# Nanobody design against a Rhodococcus flavin reductase family protein

Target, a flavin reductase family protein from Rhodococcus: MAAWATGCAVITAEHAGEKVAMVCNSFNAVSLDPLLVSWCAARTSSSIEAWSEVTSWAVHILAEDQQALVEKFSRKGADKFADIDTFTGTNGAPLLDGCSVVLECDTWRRYDGGDHIILVGEVNTLTVNSRKSLVQADGQFLSR

Starting nanobody, numbered sequentially along its chain: EVQLVESGGGLVQAGGSLRLSCVASGIPVSMMFLAWYRQPPGNERDWVATILAKFIVYADSVKGRFTVSRDNAKNTLYLQMNSLEPEDTATYYCWDGFRNIWGQGTLVTVSS

Folding the sequences together gives this model.
Amino acid sequence: MAAWATGCAVITAEHAGEKVAMVCNSFNAVSLDPLLVSWCAARTSSSIEAWSEVTSWAVHILAEDQQALVEKFSRKGADKFADIDTFTGTNGAPLLDGCSVVLECDTWRRYDGGDHIILVGEVNTLTVNSRKSLVQADGQFLSR
Amino acid sequence: EVQLVESGGGLVQAGGSLRLSCVASGIPVSMMFLAWYRQPPGNERDWVATILAKFIVYADSVKGRFTVSRDNAKNTLYLQMNSLEPEDTATYYCWDGFRNIWGQGTLVTVSS
């Protein structure tokens, strides 16, 4: 019995002048000193080249009313940032507005995770908003 | 599993102080992304403060009055609230941001 309130997150970065994004359910804490977090990028991602090279990226814990962003960023081959306002973070990553939590990270290490790349990042900037987080459990979104 | 339990709420006069506790079980607080939120009666839940590793950040409305701290030996997160105002009246919740787990809340009432 392992009901998990997943670390469902949207990861953003800029690579070769283009914004890239990925939805992940694998966001996790790794270390306190330095403060490290991790997530996994599927090797089937259309942006796998970006995830293999980026040195700066941002993690967004979405607000409960941002479910549509999960759907938009989960689609393959589409311009994921069409009609989405972004702004540039301190580390250069494109940031989404209105999210519950934003972590701006620099890449610490990449590890081979089989059909995924495991990305580990050091958190340099933390932003928190008064928004209830979007929760996904057992494949469904919940509000708490 | 991971659980969060808040305590320390009560009735206090404006200008007074209270200390809230959030006891965590199931995982060390040092490995958690913890925050305080509050929900005033009939209103939306507001972020108050966050602690994650070395990062401690506060909402503008509480800066200089509220202090967050951790006691790793007791696996407890604290919120020291000083110079309380009637606007601070709310149910205060402890939140684990990685697992999206909330405590049951503790009511703080600040009377004028």
């Amino acid at each position: 019995m392992a009901a998990w309130a997943t670390g469902c997150a949207v990861i953003t970065a800029e690579h070769a002048g283009e914004k890239v994004a990925m939805v992940c359910n694998s966001f996790n804490a790794v270390s306190l000193d330095p403060l490290l977090v991790s997530w996994c990028a599927a090797r089937t991602s259309s942006s796998i080249e970006a995830w293999s090279e980026v040195t700066s990226w941002a993690v967004h814990i979405l607000a409960e009313d941002q479910q549509a962003l999960v759907e938009k960023f989960s689609r393959k081959g589409a311009d994921k940032f069409a009609d989405i306002d972004t702004f540039t973070g301190t580390n250069g990553a494109p940031l989404l507005d209105g999210c519950s939590v934003v972590l701006e990270c620099d890449t610490w290490r990449r590890y081979d995770g089989g059909d995924h790349i495991i990305l580990v990042g050091e958190v340099n900037t933390l932003t928190v908003n008064s928004r209830k987080s979007l929760v996904q459990a057992d494949g469904q979104f919940l509000s708490r | 599993e991971v659980q969060l339990v808040e305590s320390g709420g009560g009735l206090v006069q404006a200008g007074g102080s209270l200390r809230l506790s959030c006891v965590a079980s199931g995982i060390p607080v040092s490995m958690m992304f913890l925050a305080w939120y509050r929900q005033p009666p009939g209103n939306e839940r507001d972020w108050v403060a966050t602690i994650l590793a070395k990062f401690i950040v506060y909402a503008d409305s509480v800066k200089g009055r509220f202090t967050v701290s951790r006691d790793n030996a007791k696996n407890t997160l604290y919120l020291q609230m000083n110079s309380l105002e009637p606007e601070d009246t709310a149910t205060y919740y402890c939140w684990d941001g990685f697992r999206n787990i909330w405590g049951q809340g503790t009511l703080v009432t600040v009377s004028s």

All structures and binding outcomes here were computed, and none was measured in an experiment.

## 1. Phe98Trp and Asn100Asp

With Phe98Trp and Asn100Asp in CDR3, predicted binding was weaker than for the starting design. Phe98 had rested against target Ala29, while Asn100 only grazed target Arg144. The mutant could not be placed reliably, so whether the larger ring or the new negative charge was responsible remained unclear.

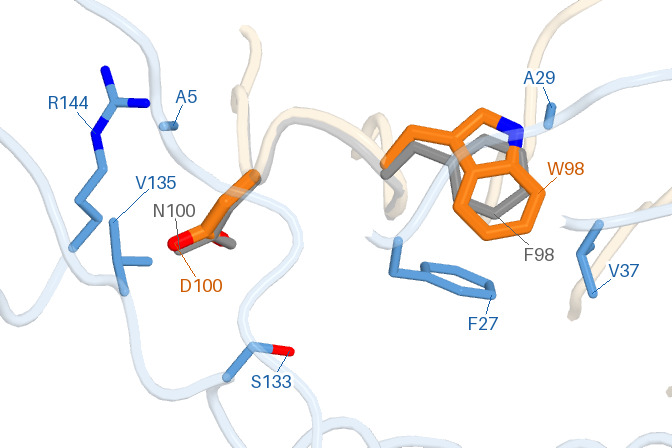
Phe98Trp and Asn100Asp overlaid on the earlier pose near target Ala29 and Arg144, with old side chains gray, new ones orange and target residues blue. Throughout, dashed lines are the polar contacts of just the one model drawn; the text goes by what most predictions agree on, which may be fewer bonds.

## 2. Phe33Lys and Ile101Ala

The mutant combining Phe33Lys in CDR1 with Ile101Ala in CDR3 scored below the starting design. Neither original residue had touched the target consistently, so direct contacts did not explain why the pose became uncertain. Losing two hydrophobic side chains may have unsettled the nanobody's own loops.

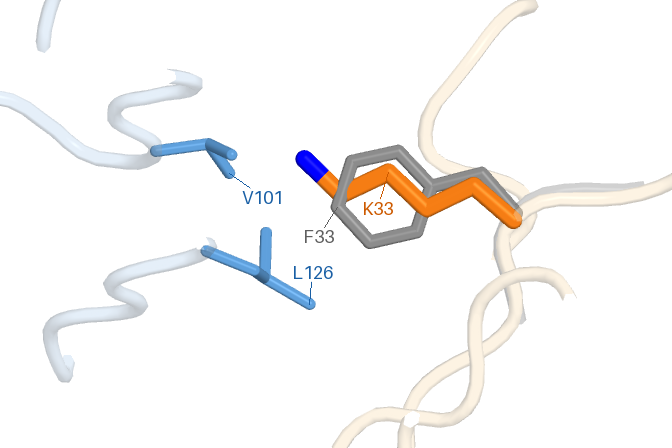
Phe33Lys overlaid on the earlier pose, with target Val101 and Leu126.

## 3. Phe55Ile

Phe55Ile, in CDR2, was predicted to weaken binding. The phenylalanine had lain against target Leu35 and the strand residues Val123, Asn124 and Leu126, and without it no dependable pose emerged. Isoleucine is also hydrophobic, but its shorter, branched shape probably could not cover this patch as a flat ring did.

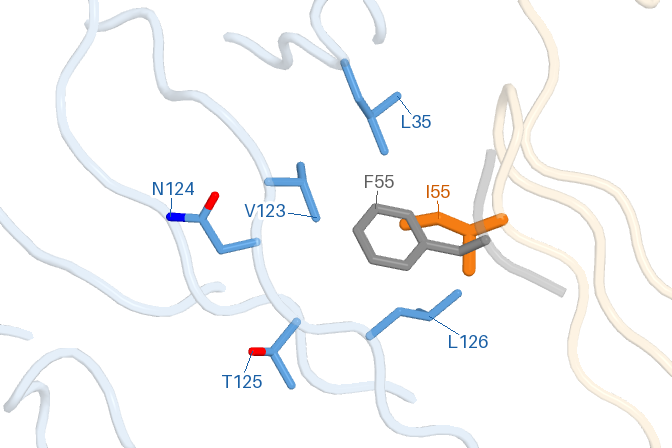
Phe55Ile beside target Leu35 and the stretch from Val123 to Leu126.

## 4. Phe98Ser

Phe98Ser underperformed the starting design in silico. A small polar side chain replaced the CDR3 ring that had met target Ala29, and the placement became unreliable. That modest-looking contact apparently helped position the loop.

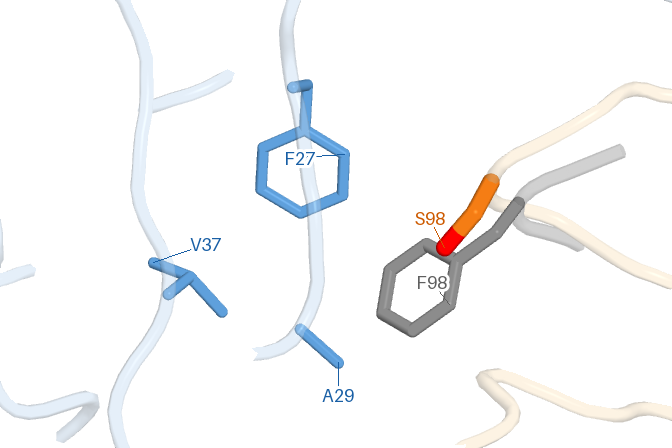
Phe98Ser with target Phe27, Ala29 and Val37.

## 5. Phe98Ala

Predicted binding was also weaker with Phe98Ala, and the mutant had no well-defined position on the target. Since nonpolar alanine fared like serine, the likely problem in both was the loss of the ring's bulk against target Ala29.

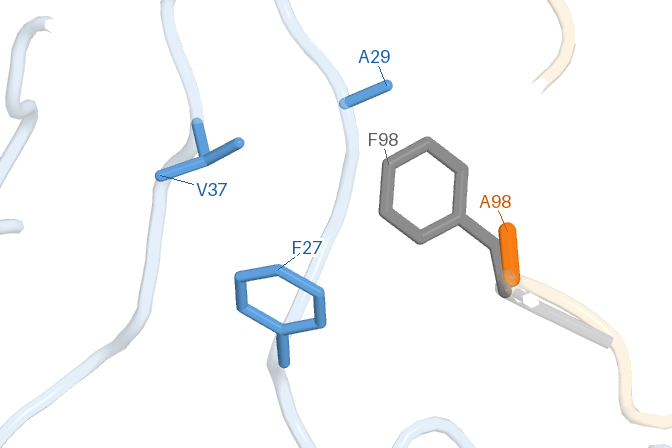
Phe98Ala overlaid on the earlier pose near target Phe27, Ala29 and Val37.

## 6. Ser30Met and Phe98Asn

Ser30Met in CDR1, paired with Phe98Asn, scored below the starting design. Ser30 had only brushed target Leu32, and the new pose was too uncertain to interpret. Removing the ring from target Ala29 fitted the earlier results at binder position 98, although the methionine could have contributed.

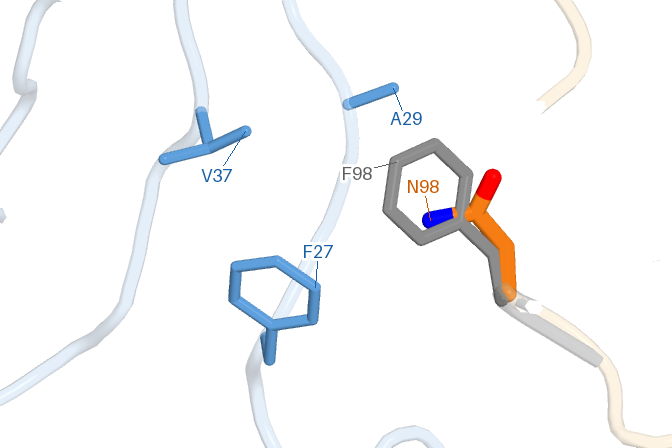
Phe98Asn overlaid on the earlier pose, alongside target Phe27, Ala29 and Val37.

## 7. Phe33Leu and Leu52Gln

Together, Phe33Leu and the CDR2 mutation Leu52Gln were predicted to weaken binding. Leu52 had sat against target Leu35 and Leu126, whereas Phe33 had no persistent contact. No trustworthy pose resulted. A polar amide would be a poor partner for those leucines, but its effect was not isolated.

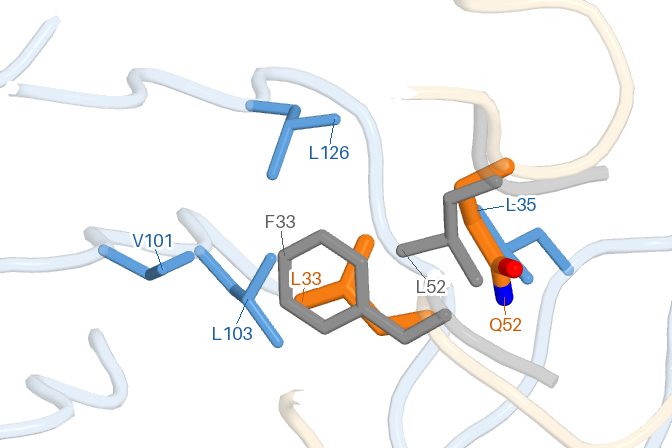
Leu52Gln and Phe33Leu with target Leu35, Val101, Leu103 and Leu126.

## 8. Phe33Asn and Gly97Glu

The mutant carrying Phe33Asn and, in CDR3, Gly97Glu underperformed in silico. Neither position had held a stable target contact, and the mutant's placement was doubtful, leaving no direct explanation. Polar or charged groups may have been unwelcome near the hydrophobic target surface around Val101.

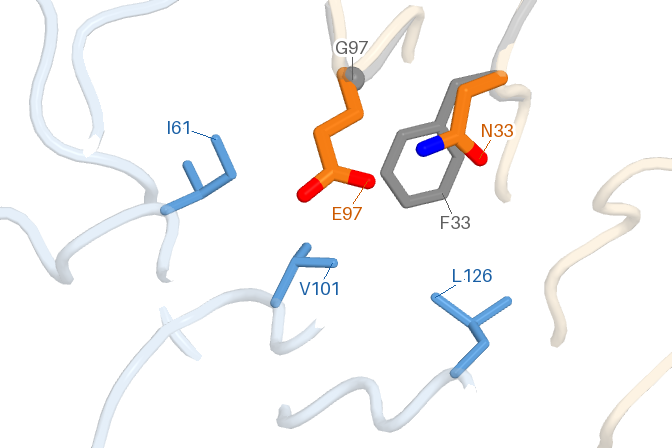
Gly97Glu and Phe33Asn overlaid on the earlier pose near target Ile61, Val101 and Leu126.

## 9. Ser30Ile

Ser30Ile gave weaker predicted binding than the starting design. Serine's glancing contact with target Leu32 gave way to an unresolved pose, which offered no clear reason for the decline. Adding a hydrophobic group near a target leucine was not enough to help.

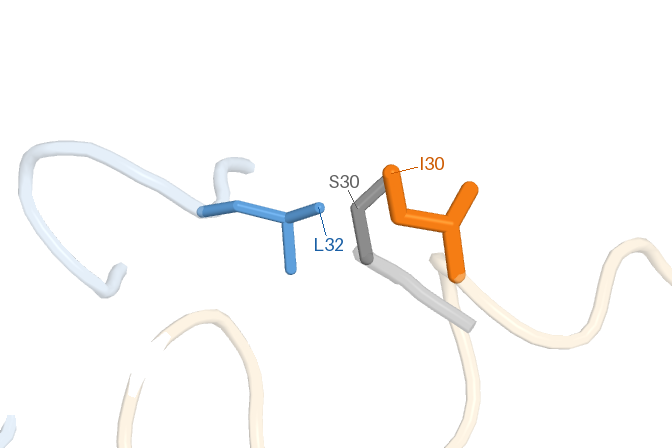
Ser30Ile next to target Leu32.

## 10. Leu52Trp and Asn100Leu

Leu52Trp with Asn100Leu scored far above the starting design. Leu52 had contacted target Leu35 and Leu126, while the larger tryptophan kept Leu35 and reached the strand residues Leu103 and Val123. Leu100 settled against target Ala5 and Arg144, where asparagine had merely skimmed the arginine.

Binder Phe33 now met target Leu126, and binder Phe98 gained a contact with target Ala2 and a backbone-to-backbone hydrogen bond with Ala5. Fuller nonpolar packing was the likely benefit, though this comparison could not divide the credit. Both mutations were carried forward as the best design so far.

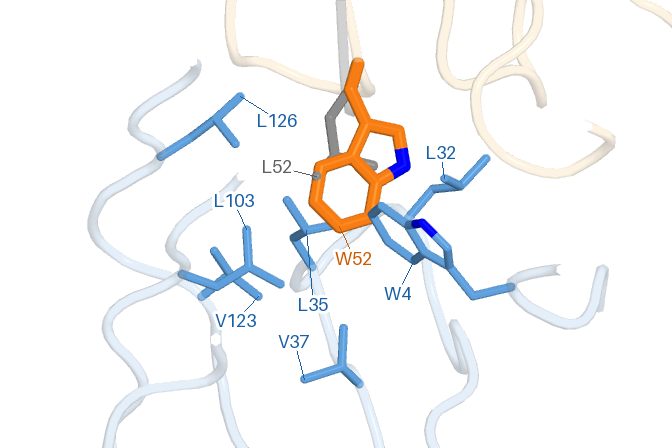
Leu52Trp among target Trp4, Leu35, Val37, Leu103, Val123 and Leu126.

## 11. Ala53Ile and Val57Phe

Predicted binding was much weaker when Ala53Ile and Val57Phe were added to CDR2 of the best design so far. Ala53 had fitted against target Leu35, and Val57 had lightly touched target Leu126. With both enlarged, no credible pose remained, suggesting crowding at one or both sites.

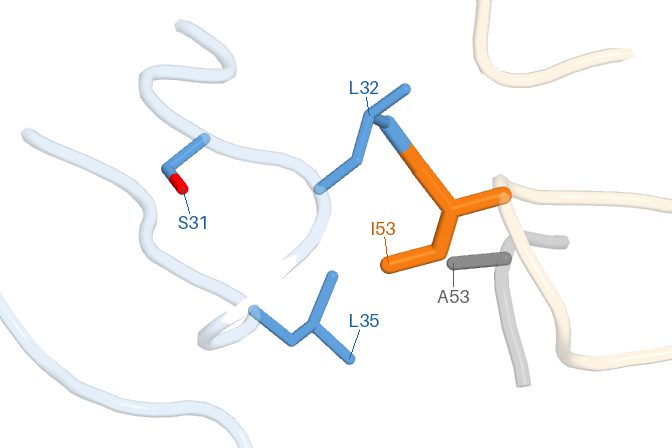
Ala53Ile beside target Ser31, Leu32 and Leu35.

## 12. Lys54Arg

Lys54Arg, in CDR2, scored about level with the best design so far. Lysine had formed a salt bridge with target Asp33, whereas arginine hydrogen-bonded to the backbone of target Val123. One polar interaction seemed to compensate for the other, and Lys54 stayed.

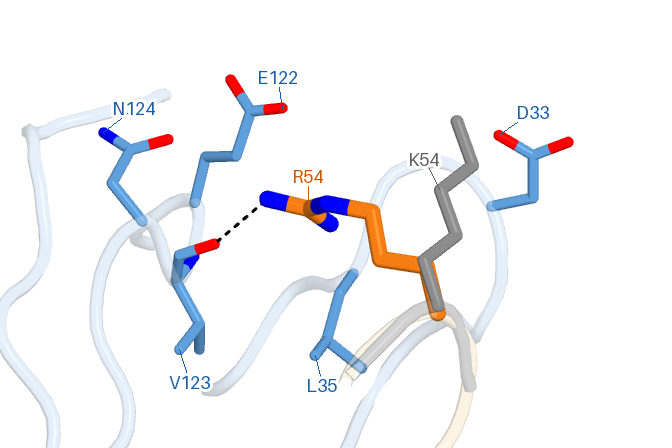
Lys54Arg with target Asp33, Glu122 and Val123.

## 13. Thr50Ile and Leu100Met

Thr50Ile in CDR2, combined with Leu100Met, underperformed the best design so far in silico. Ile50 preserved the threonine's contact with target Val128. Met100, however, only grazed target Ala5, Cys8 and Leu62, where leucine had pressed against Ala5 and Arg144.

The pose shifted, giving binder Phe98 contacts with target Phe27 and Ile61 and a backbone hydrogen bond with Gly7. Meanwhile, binder Phe33 left target Trp4, binder Phe55 left target Asn124, and framework Trp47 lost its backbone hydrogen bond to target Ser130. The losses apparently outweighed the gains, and neither mutation was kept.

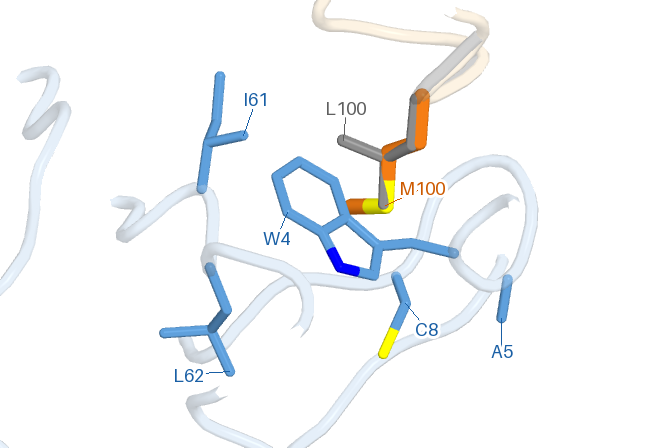
Leu100Met near target Ala5, Cys8 and Leu62, with the old binder overlaid on the new pose.

## 14. Phe33Val and Val57Ile

The pair Phe33Val and Val57Ile was predicted to weaken binding relative to the best design so far. Phe33 had bridged target Trp4 and Leu126, but valine held neither. Ile57 made firmer contact with target Leu126 than its predecessor. Binder Phe98 gained target Phe27 while losing Ala2, Trp4 and its backbone hydrogen bond with Ala5. The Phe33 ring may have helped hold the target's N-terminal segment, although this double mutant could not establish that.

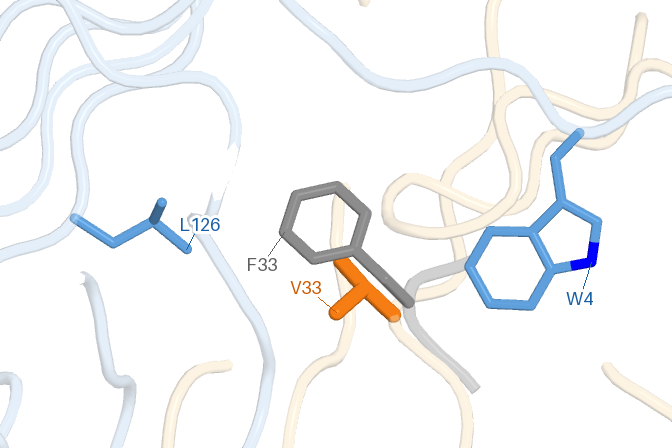
Phe33Val with target Trp4 and Leu126.

## 15. Ile27Thr and Ser30Arg

Predicted binding was stronger with Ile27Thr and Ser30Arg, both in CDR1. The contacts did not account for it: binder position 27 still had no lasting target contact, and Arg30 brushed target Leu32 as lightly as serine had. More polar side chains may simply have suited this edge of the loop. Both mutations joined the best design so far.

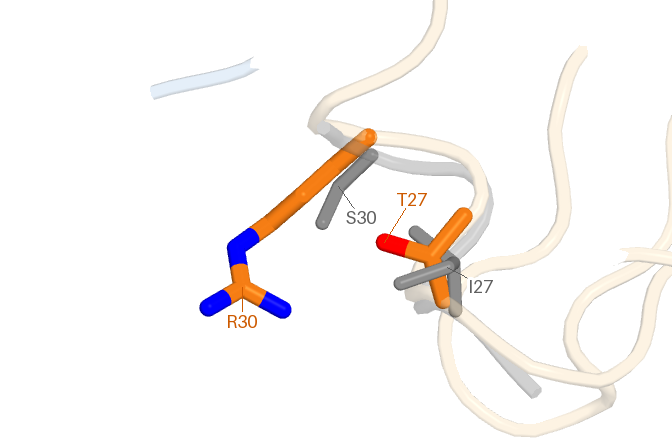
Ser30Arg and Ile27Thr, with no target residue close enough to be drawn.

## 16. Trp52Leu

The reversion Trp52Leu scored far below the best design so far. Tryptophan had spanned target Trp4, Leu35, Val37, Leu103 and Val123, while leucine reached only Leu35 and Leu126. Binder Phe55 also lost target Thr125, and backbone hydrogen bonds disappeared between binder Lys54 and target Val123 and between binder Gly97 and target Trp4.

This single mutation isolated the value of Trp52, which was retained. Its broad ring probably filled the hydrophobic site and steadied neighboring contacts in a way that leucine could not.

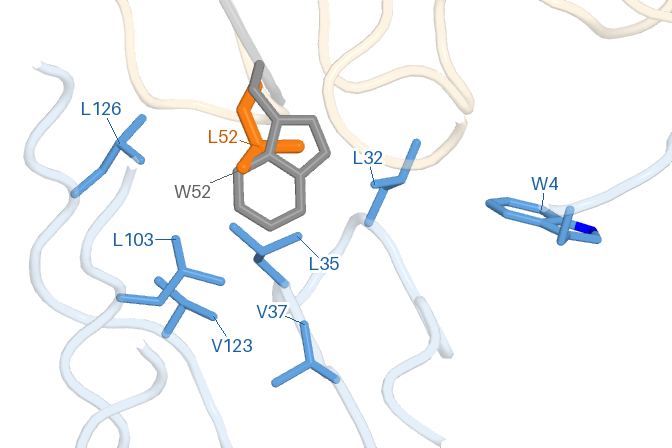
Trp52Leu among target Trp4, Leu35, Val37, Leu103, Val123 and Leu126.

## 17. Phe33Leu and Ala53Leu

Phe33Leu together with Ala53Leu was predicted to weaken binding sharply against the best design so far. Phe33 had engaged target Trp4, Val101 and Leu126, and Ala53 had sat against target Leu35. The mutant could not be positioned with any certainty. Lost aromatic coverage at binder position 33 or crowding at 53 would each have fitted the earlier mutants.

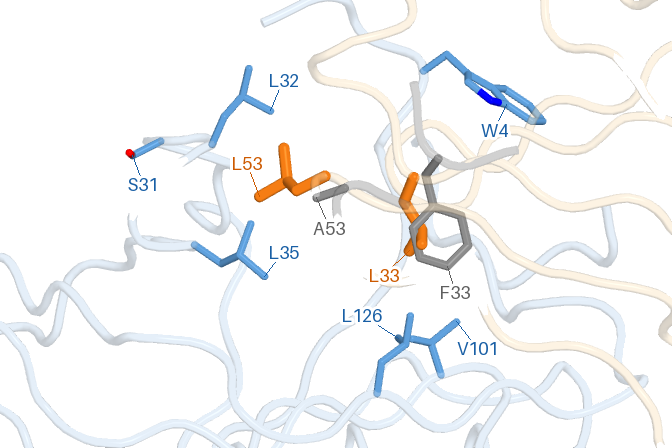
Phe33Leu and Ala53Leu with target Trp4, Leu32, Leu35, Val101 and Leu126.

## 18. Gly97Tyr

Gly97Tyr outperformed the best design so far in silico and was kept. Glycine's backbone hydrogen bond to target Trp4 was exchanged for tyrosine packing against target Val101. Framework Tyr37 gained a hydrogen bond to the backbone of target Arg131, and binder Trp52 and Val57 both closed on target Leu126.

In return, binder Phe33 lost target Trp4, while binder Trp52 and Lys54 lost their contacts with target Val123. The new ring's coverage of a nonpolar strand residue, with the accompanying adjustments, appeared to outweigh those losses.

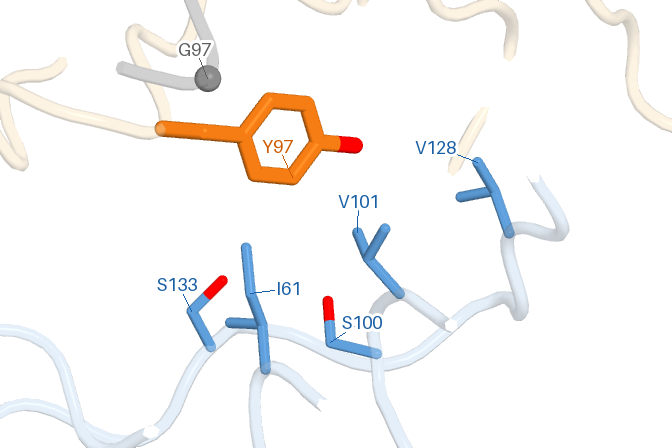
Gly97Tyr with target Ile61, Ser100, Val101, Val128 and Ser133.

## The final design and what the target wants

The best design overall carried Ile27Thr, Ser30Arg, Leu52Trp, Gly97Tyr and Asn100Leu. It scored far above the start, with a confidently predicted interface.

Final nanobody: EVQLVESGGGLVQAGGSLRLSCVASGTPVRMMFLAWYRQPPGNERDWVATIWAKFIVYADSVKGRFTVSRDNAKNTLYLQMNSLEPEDTATYYCWDYFRLIWGQGTLVTVSS

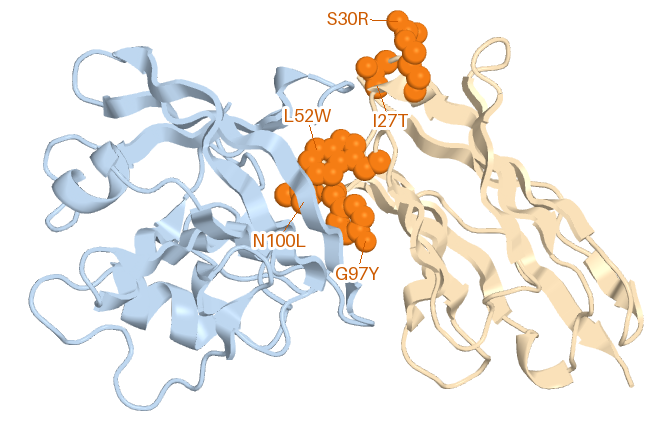
The final complex, with the target pale blue, the binder pale orange and side chains that differ from the start as orange spheres.

The predictions favored aromatic coverage of the target's hydrophobic strands and adjoining loops. The clearest preference was for binder Trp52, over target Leu35, Val37, Leu103 and Leu126. Single mutations also supported binder Phe55 against target Leu35 and Val123 through Leu126, binder Tyr97 on target Val101, and binder Phe98 along target Phe27 through Ala29. Binder Phe33, on target Val101 and Leu126, also seemed worth keeping, though it was only ever changed in pairs.

Around these rings, the favored design had a small Ala53 against target Leu32 and Leu35, and a nonpolar Leu100 against target Ala5 through Gly7 and Val135. Binder Thr50 and Val57 met target Val128, while framework Tyr37, Trp47 and Trp102 engaged the target loop from Ser130 to Lys132. Binder position 54 accepted lysine or arginine, and the polar pair Thr27 and Arg30 was preferred for reasons the contacts left open.

The predictions argued against shrinking the rings at binder positions 52, 55 and 98, and against isoleucine at 30. On the less certain evidence of paired mutations, they also disfavored replacing Phe33, enlarging Ala53, and putting glutamine at 52, glutamate at 97, or aspartate or methionine at 100.